# Side-chain changes in a nanobody modelled against the toxin RelE3

## The starting design

The starting design is a 116-residue nanobody whose loops lie across a strand and the neighbouring helices of the Caulobacter toxin RelE3. None of these binders has been made or assayed; structures and binding effects alike are computed.

Target: MKSVELGPRARRDLTKLRRWLLNRAPSAADRAIDLILSRAEQLAQHSDLGRRKSQNMRELYVSFGAHGYVLQYRVYPDAVVIARIRHSLERR

Starting binder: QLQLVESGGGLVQAGGSMRLSCAASGSFQGKPNGWHRQAPGKQRELVAAIGFSRTVYDDSVKGRFTISRDNTKNTVYLQMNSLKVEDTAVYYCARLGVARFTADYWGQGTQVTVSS

Predicted starting complex, target first:
């Protein structure tokens, strides 16, 4: 079982995402953040759940609303580090 | 390598206040942090946790205790006001999982004793 943590950029991403959600859908903001974090925690036991995107980067999609979110993460022997948390449209 | 060092515990009269500190020497900001306590003969229980979007308190301390974090000092605080004899316990700083707040690393603990 690996430790899961948020990297510096992912922490900023989450803060911005939460602020955006509170402005648009305040009653759903906490649920969305909780879902994102619960999906991230699943990577502790299932670190290859996301699709491989490069040598050391994977992406896990989190369904929410019409599009959802993308967790970009790296896998290490004892840890998973979430590098980015993006709205699915931001990939473009 | 993570190390958690608690300080600020001791003896205090009921109705008084005390501030606990937990300094970290290592990766600390990537996960939630919290305080647990263990009273004599009881299980260790979560008192307060500060996560990325949520701060959680046990019902018995809501309105009396405040958890906070200073990322520039890698330090987490527990401000305890209106202390009761029932708050007497060993208080542990902990690093927590990102979603469930399950502790995966513990400090050594600091004794808080509230006298009537």

Numbering is sequential along each chain and follows no antibody scheme. In CDR1, S27, Q29 and K31 hydrogen-bond to target E5, R11 and S3 respectively, while G30 pairs its backbone with that of target L6. In CDR2, F52 rests against target L6, R11, L14 and L37, S53 meets target I33, and R54 forms a salt bridge with target D34. In CDR3, the backbones of V98, A99 and R100 hydrogen-bond to target E41.

Each variant is compared with its parent, the best design up to that point.

## R54->G

This change removes the arginine that pairs with target D34. With it, binding would probably be severely compromised. No reliable pose emerges, which may reflect both the lost charge pair and the flexibility that glycine brings to CDR2. R54 is kept.

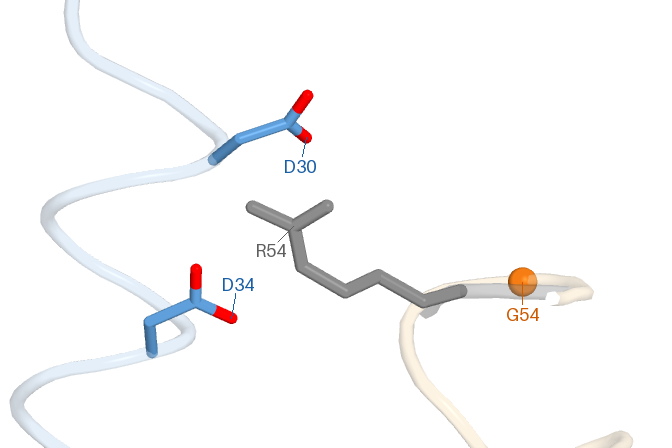
R54->G laid onto the parent's pose near target D30 and D34, with the old side chain gray, the new residue orange and target residues blue. Throughout, dashed lines are the polar contacts of just the one model drawn; a bond that most other predictions lack is treated as absent in the text.

## G30->L

Binder G30 has no side chain and bonds to target L6 through its backbone. When leucine replaces it, binding is expected to weaken greatly. The nanobody adopts a different pose, with L30 against target V4, E5, L6, L37, A40 and E41, and the backbone bond is gone. The original arrangement apparently has no room for leucine, and glycine stays.

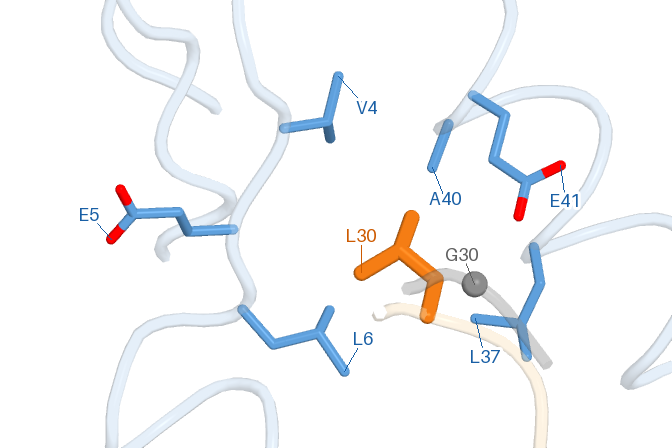
G30->L among target V4, E5, L6, L37, A40 and E41, with the parent laid onto the new pose.

## S53->F

The small, polar S53 touches only target I33. The variant with phenylalanine here is predicted to perform better than the parent. The ring reaches target L14, T15 and R18 as well as I33, and burying this helical surface probably outweighs the accompanying losses: the R54 salt bridge and the contact of F52 with target L14. Binder K31 also moves its hydrogen bond from target S3 to the V4 backbone. This variant becomes the parent.

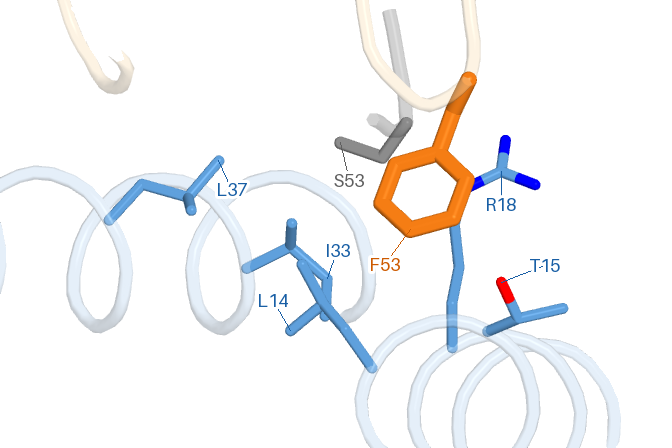
S53->F with target L14, T15, R18, I33 and L37.

## A99->D

Binder A99 sits against target L37, S38 and E41, its backbone bonded to E41. If it became aspartate, predicted binding would fall sharply. The variant has no dependable pose, plausibly because a carboxylate is both crowded here and repelled by target E41. Alanine is retained.

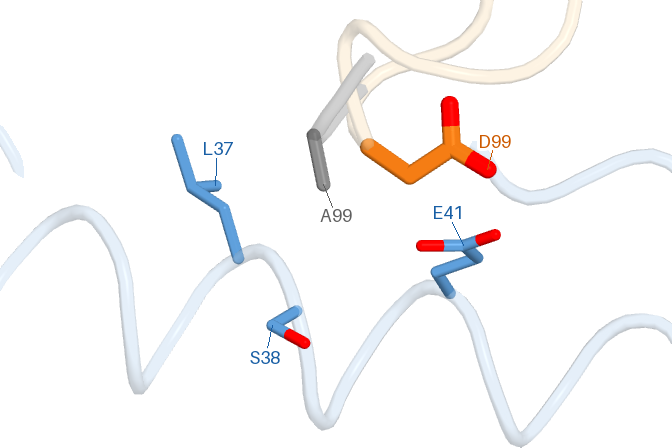
A99->D with target L37, S38 and E41.

## G30->V

Valine replaces the glycine paired with target L6. When this change is applied, the modelled interaction weakens greatly. The backbone bond survives and V30 touches target E5 and L6, but K31 loses its bond to target V4 and F52 leaves target L37. A branched side chain seems to unseat its neighbours, and the parent stands.

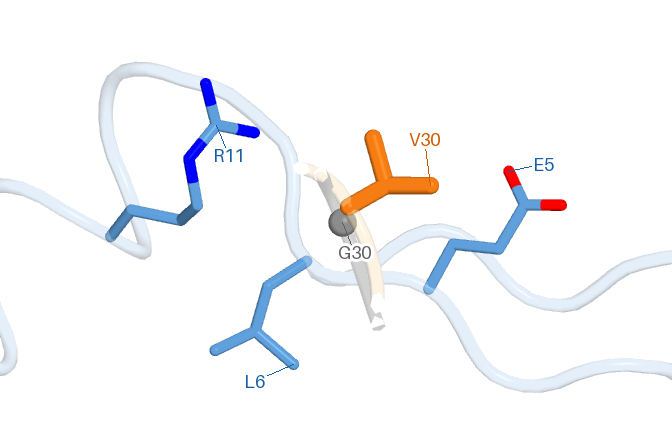
G30->V with target E5, L6 and R11.

## K31->Y and V56->K

Binder K31 lies along target V4 and E5 and bonds to the V4 backbone, whereas V56 makes no lasting contact. The double variant is predicted to outperform the parent. Y31 covers target S3, V4 and E5 and hydrogen-bonds to S3, and the R54 salt bridge to target D34 returns. K56 still has no steady partner. A flat ring with a polar tip plausibly suits the strand, although the effects of the two changes cannot be separated. Both are carried forward.

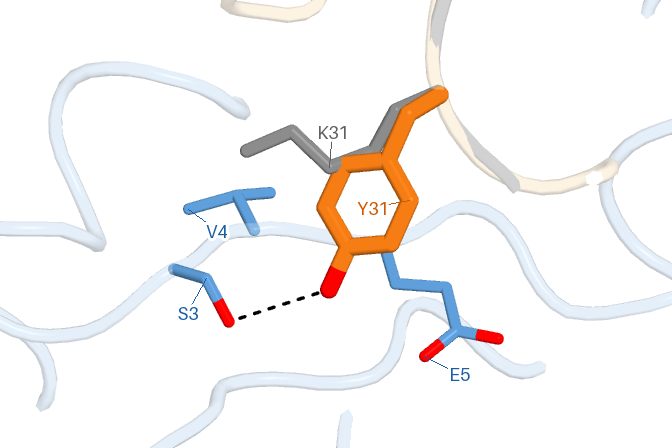
K31->Y with target S3, V4 and E5.

## G30->L and Y31->F

In the parent, G30 pairs with target L6, and Y31 spans target S3 to E5. If both changes were made, binding would probably be badly impaired. The pose shifts: L30 meets target V4, L6, A40 and E41, and F31 moves to target L37 and E41. Binder R95 gains a salt bridge to target E41, but the bonds to target L6, S3 and D34 disappear. The earlier leucine variant suggests that position 30 could suffice to explain this. Neither change is kept.

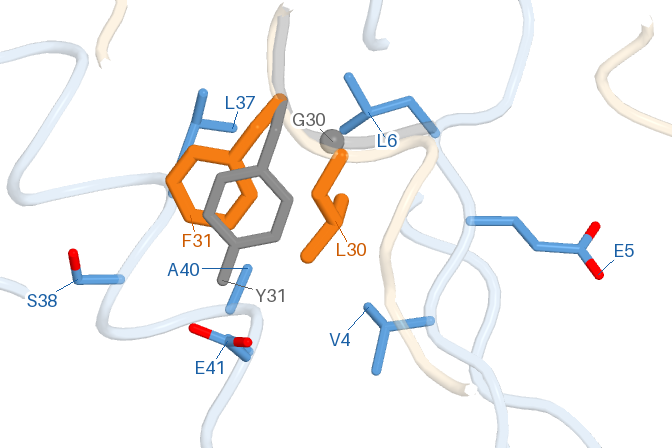
G30->L and Y31->F near target V4, L6, L37 and E41, with the parent laid onto the new pose.

## R95->L

Binder R95, in CDR3, only grazes target S3. When it becomes leucine, binding is expected to be much weaker. L95 makes no persistent contact with the target, and the contacts do not explain so large an effect. Arginine remains.

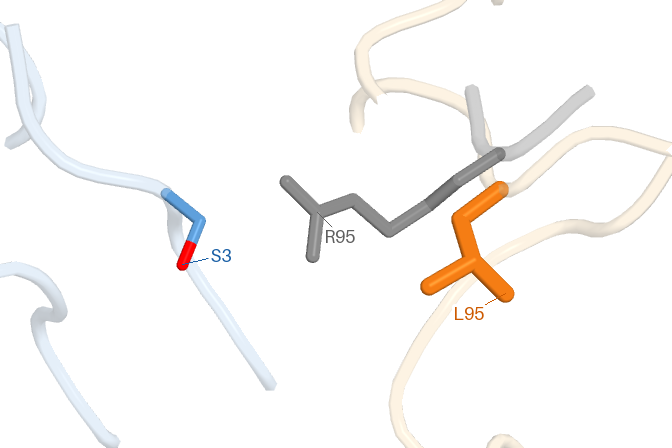
R95->L with target S3.

## Y31->R and F52->Y

Binder Y31 covers target S3 to E5, while F52 nestles among target L6, R11 and L37. This variant performs far worse than the parent in the prediction. R31 bonds to the target V4 backbone and touches E5, and Y52 keeps the partners of phenylalanine. Reduced coverage of the strand, a hydroxyl in a largely nonpolar site, or both may be responsible. The parent is unchanged.

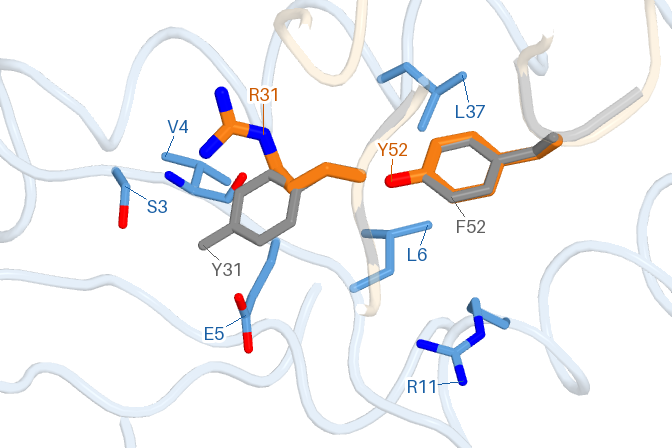
Y31->R and F52->Y with target S3, V4, E5, L6, R11 and L37.

## F52->V

Here valine replaces the ring lying between target L6, R11 and L37. Binding would probably suffer heavily. V52 only brushes target L6 and appears too short to fill the space between strand and helices, so F52 is kept.

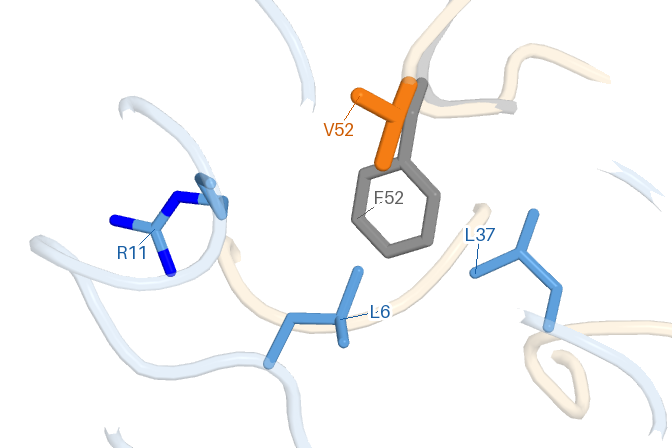
F52->V with target L6, R11 and L37.

## R100->S

Binder R100 engages target E41 through its backbone alone. When serine is substituted, binding is predicted to strengthen. S100 keeps the backbone bond and adds a side-chain hydrogen bond to the same glutamate, probably because its short side chain holds the hydroxyl close to where the loop already grips. This variant becomes the parent.

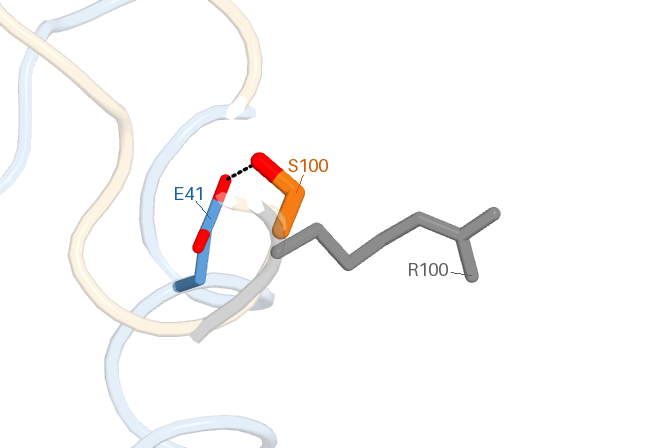
R100->S with target E41.

## Q29->S and V98->F

Binder Q29 bonds to target R11, and V98 rests on target V4 and E41. Against the target, the double variant is computed to fare far worse than the parent. S29 loses steady contact, while F98 spreads over target V4, E5, L6 and L37 and retains its backbone bond to E41. Binder Y31 trades its bond to target S3 for one to the V4 backbone, and S27 and G30 lose their bonds to the strand. The ring may pry CDR1 away, though losing glutamine could also matter. Both changes are dropped.

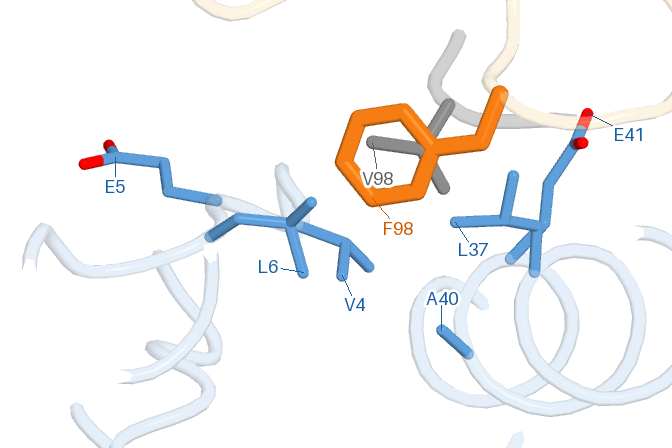
V98->F with target V4, E5, L6, L37, A40 and E41.

## G30->D and Y31->D

Binder G30 and Y31 together follow the target strand from S3 to L6. If both became aspartate, binding would probably be severely compromised. No convincing pose is found. Crowding at position 30, loss of the ring and repulsion from target E5 are all plausible causes, and the parent stands.

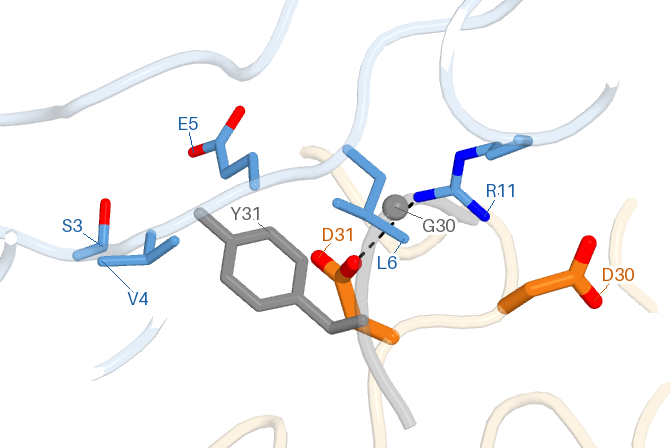
G30->D and Y31->D with target S3, V4, E5, L6 and R11.

## G30->F and F53->D

Binder G30 pairs with target L6, and F53 covers target L14, T15, R18 and I33. When these changes are applied, predicted binding drops steeply. The pose is too uncertain to interpret, but the pair presumably crowds the strand while putting a charge on a partly nonpolar patch. Neither is retained.

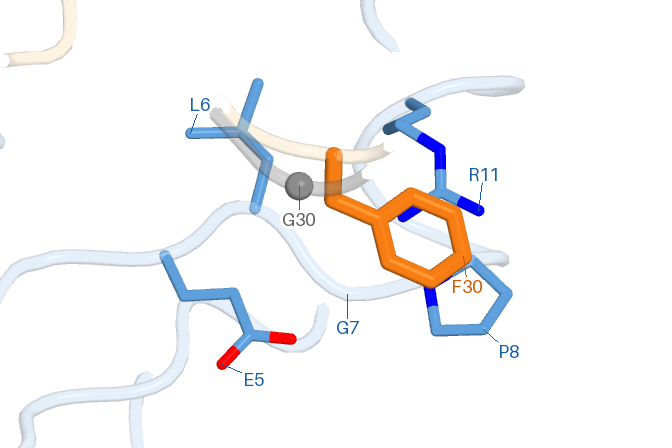
G30->F laid onto the parent's pose near target E5, L6, G7, P8 and R11.

## S27->K and F53->G

Binder S27 hydrogen-bonds to target E5, and F53 lies on target L14, T15, R18 and I33. The variant is predicted to perform worse than the parent. K27 forms a salt bridge with target E5, but G53 scarcely reaches target R18. Binder F52 and R54 pick up target L14 and R18 respectively, while V98 loses its bond to target E41. The new contacts apparently fail to make up for the missing ring, and the parent is kept.

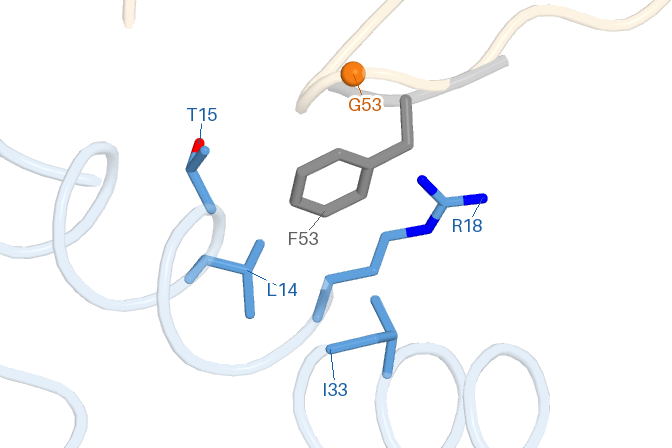
F53->G with target L14, T15, R18 and I33.

## V98->T

Binder V98 contacts target V4 and E41. If it were exchanged for the similarly shaped threonine, binding would probably be reduced. T98 keeps the backbone bond to target E41 and gains a bond to the target L37 backbone, but valine's packing is lost. Nonpolar contact seems to be worth more here, and valine stays.

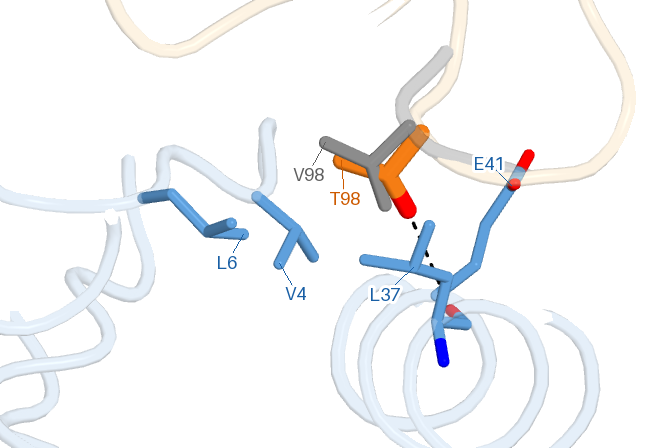
V98->T with target V4, L6, L37 and E41.

## Y31->D

Binder Y31 lies over target S3, V4 and E5 and bonds to S3. When it alone becomes aspartate, binding is expected to weaken greatly. No trustworthy pose remains, probably because the change removes the ring and sets a negative charge beside target E5. Tyrosine is retained.

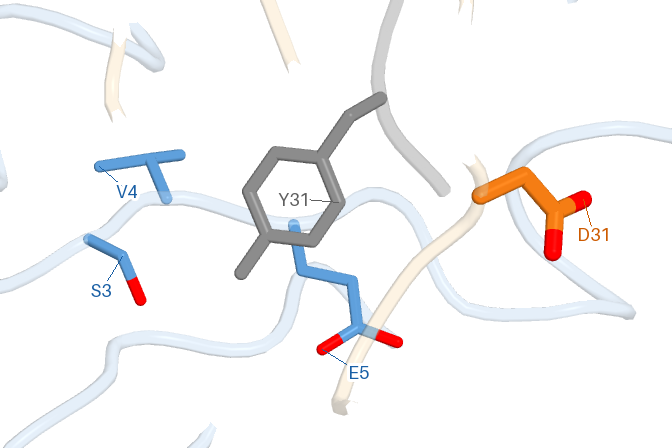
Y31->D laid onto the parent's pose near target S3, V4 and E5.

## Y31->K and F52->Y

These changes replace the tyrosine over target S3 to E5 and the phenylalanine among target L6, R11 and L37. The modelled variant performs far worse than the parent. K31 bonds to target S3 and the V4 backbone, and Y52 keeps the same neighbours, but S27 and V98 lose their bonds to target E5 and E41 respectively. Earlier parents accommodate K31, which casts suspicion on the Y52 hydroxyl, though no variant isolates it. Neither change is adopted.

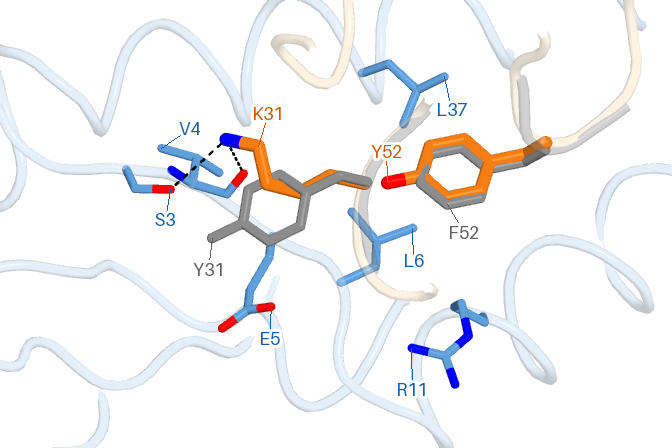
Y31->K and F52->Y with target S3, V4, E5, L6, R11 and L37.

## K31->Y, S53->F, V56->K and R100->S together

The best design of the series combines these four changes. It has a confidently modelled interface and is predicted to bind far better than the start.

Final binder: QLQLVESGGGLVQAGGSMRLSCAASGSFQGYPNGWHRQAPGKQRELVAAIGFFRTKYDDSVKGRFTISRDNTKNTVYLQMNSLKVEDTAVYYCARLGVASFTADYWGQGTQVTVSS

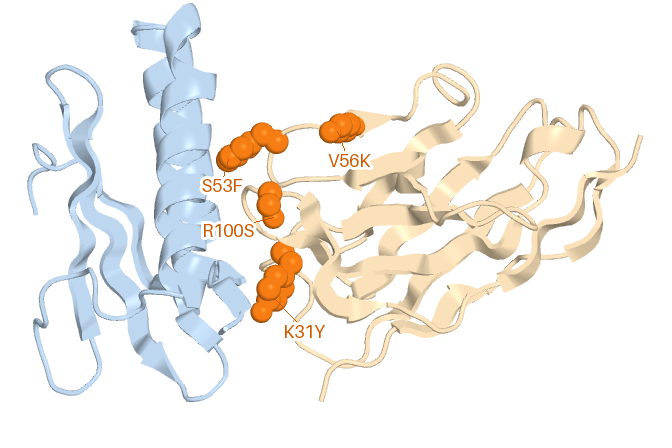
The final complex, with the target pale blue, the binder pale orange and the side chains that differ from the start as orange spheres.

Along the target strand, the predictions favor glycine at binder position 30, allowing close backbone pairing with target L6, and tyrosine at 31, seen together with K56. Binder S27 and Q29 supply flanking hydrogen bonds. Toward the helices, the preference is for phenylalanine at 52 and 53 to cover nonpolar surface, and arginine at 54 opposite target D34. Around target E41, it is for compact residues whose backbones can grip the glutamate: nonpolar V98, small A99 and hydroxyl-bearing S100. Binder R95 is also favored, despite its marginal contact.

The predictions argue against a side chain at 30, against shrinking the CDR2 rings, and against aspartate near target E5 or E41. More tentatively, they disfavor a hydroxyl at 52 and bulk at 98. Added contact appears to help when it preserves the backbone bonds to target L6 and E41.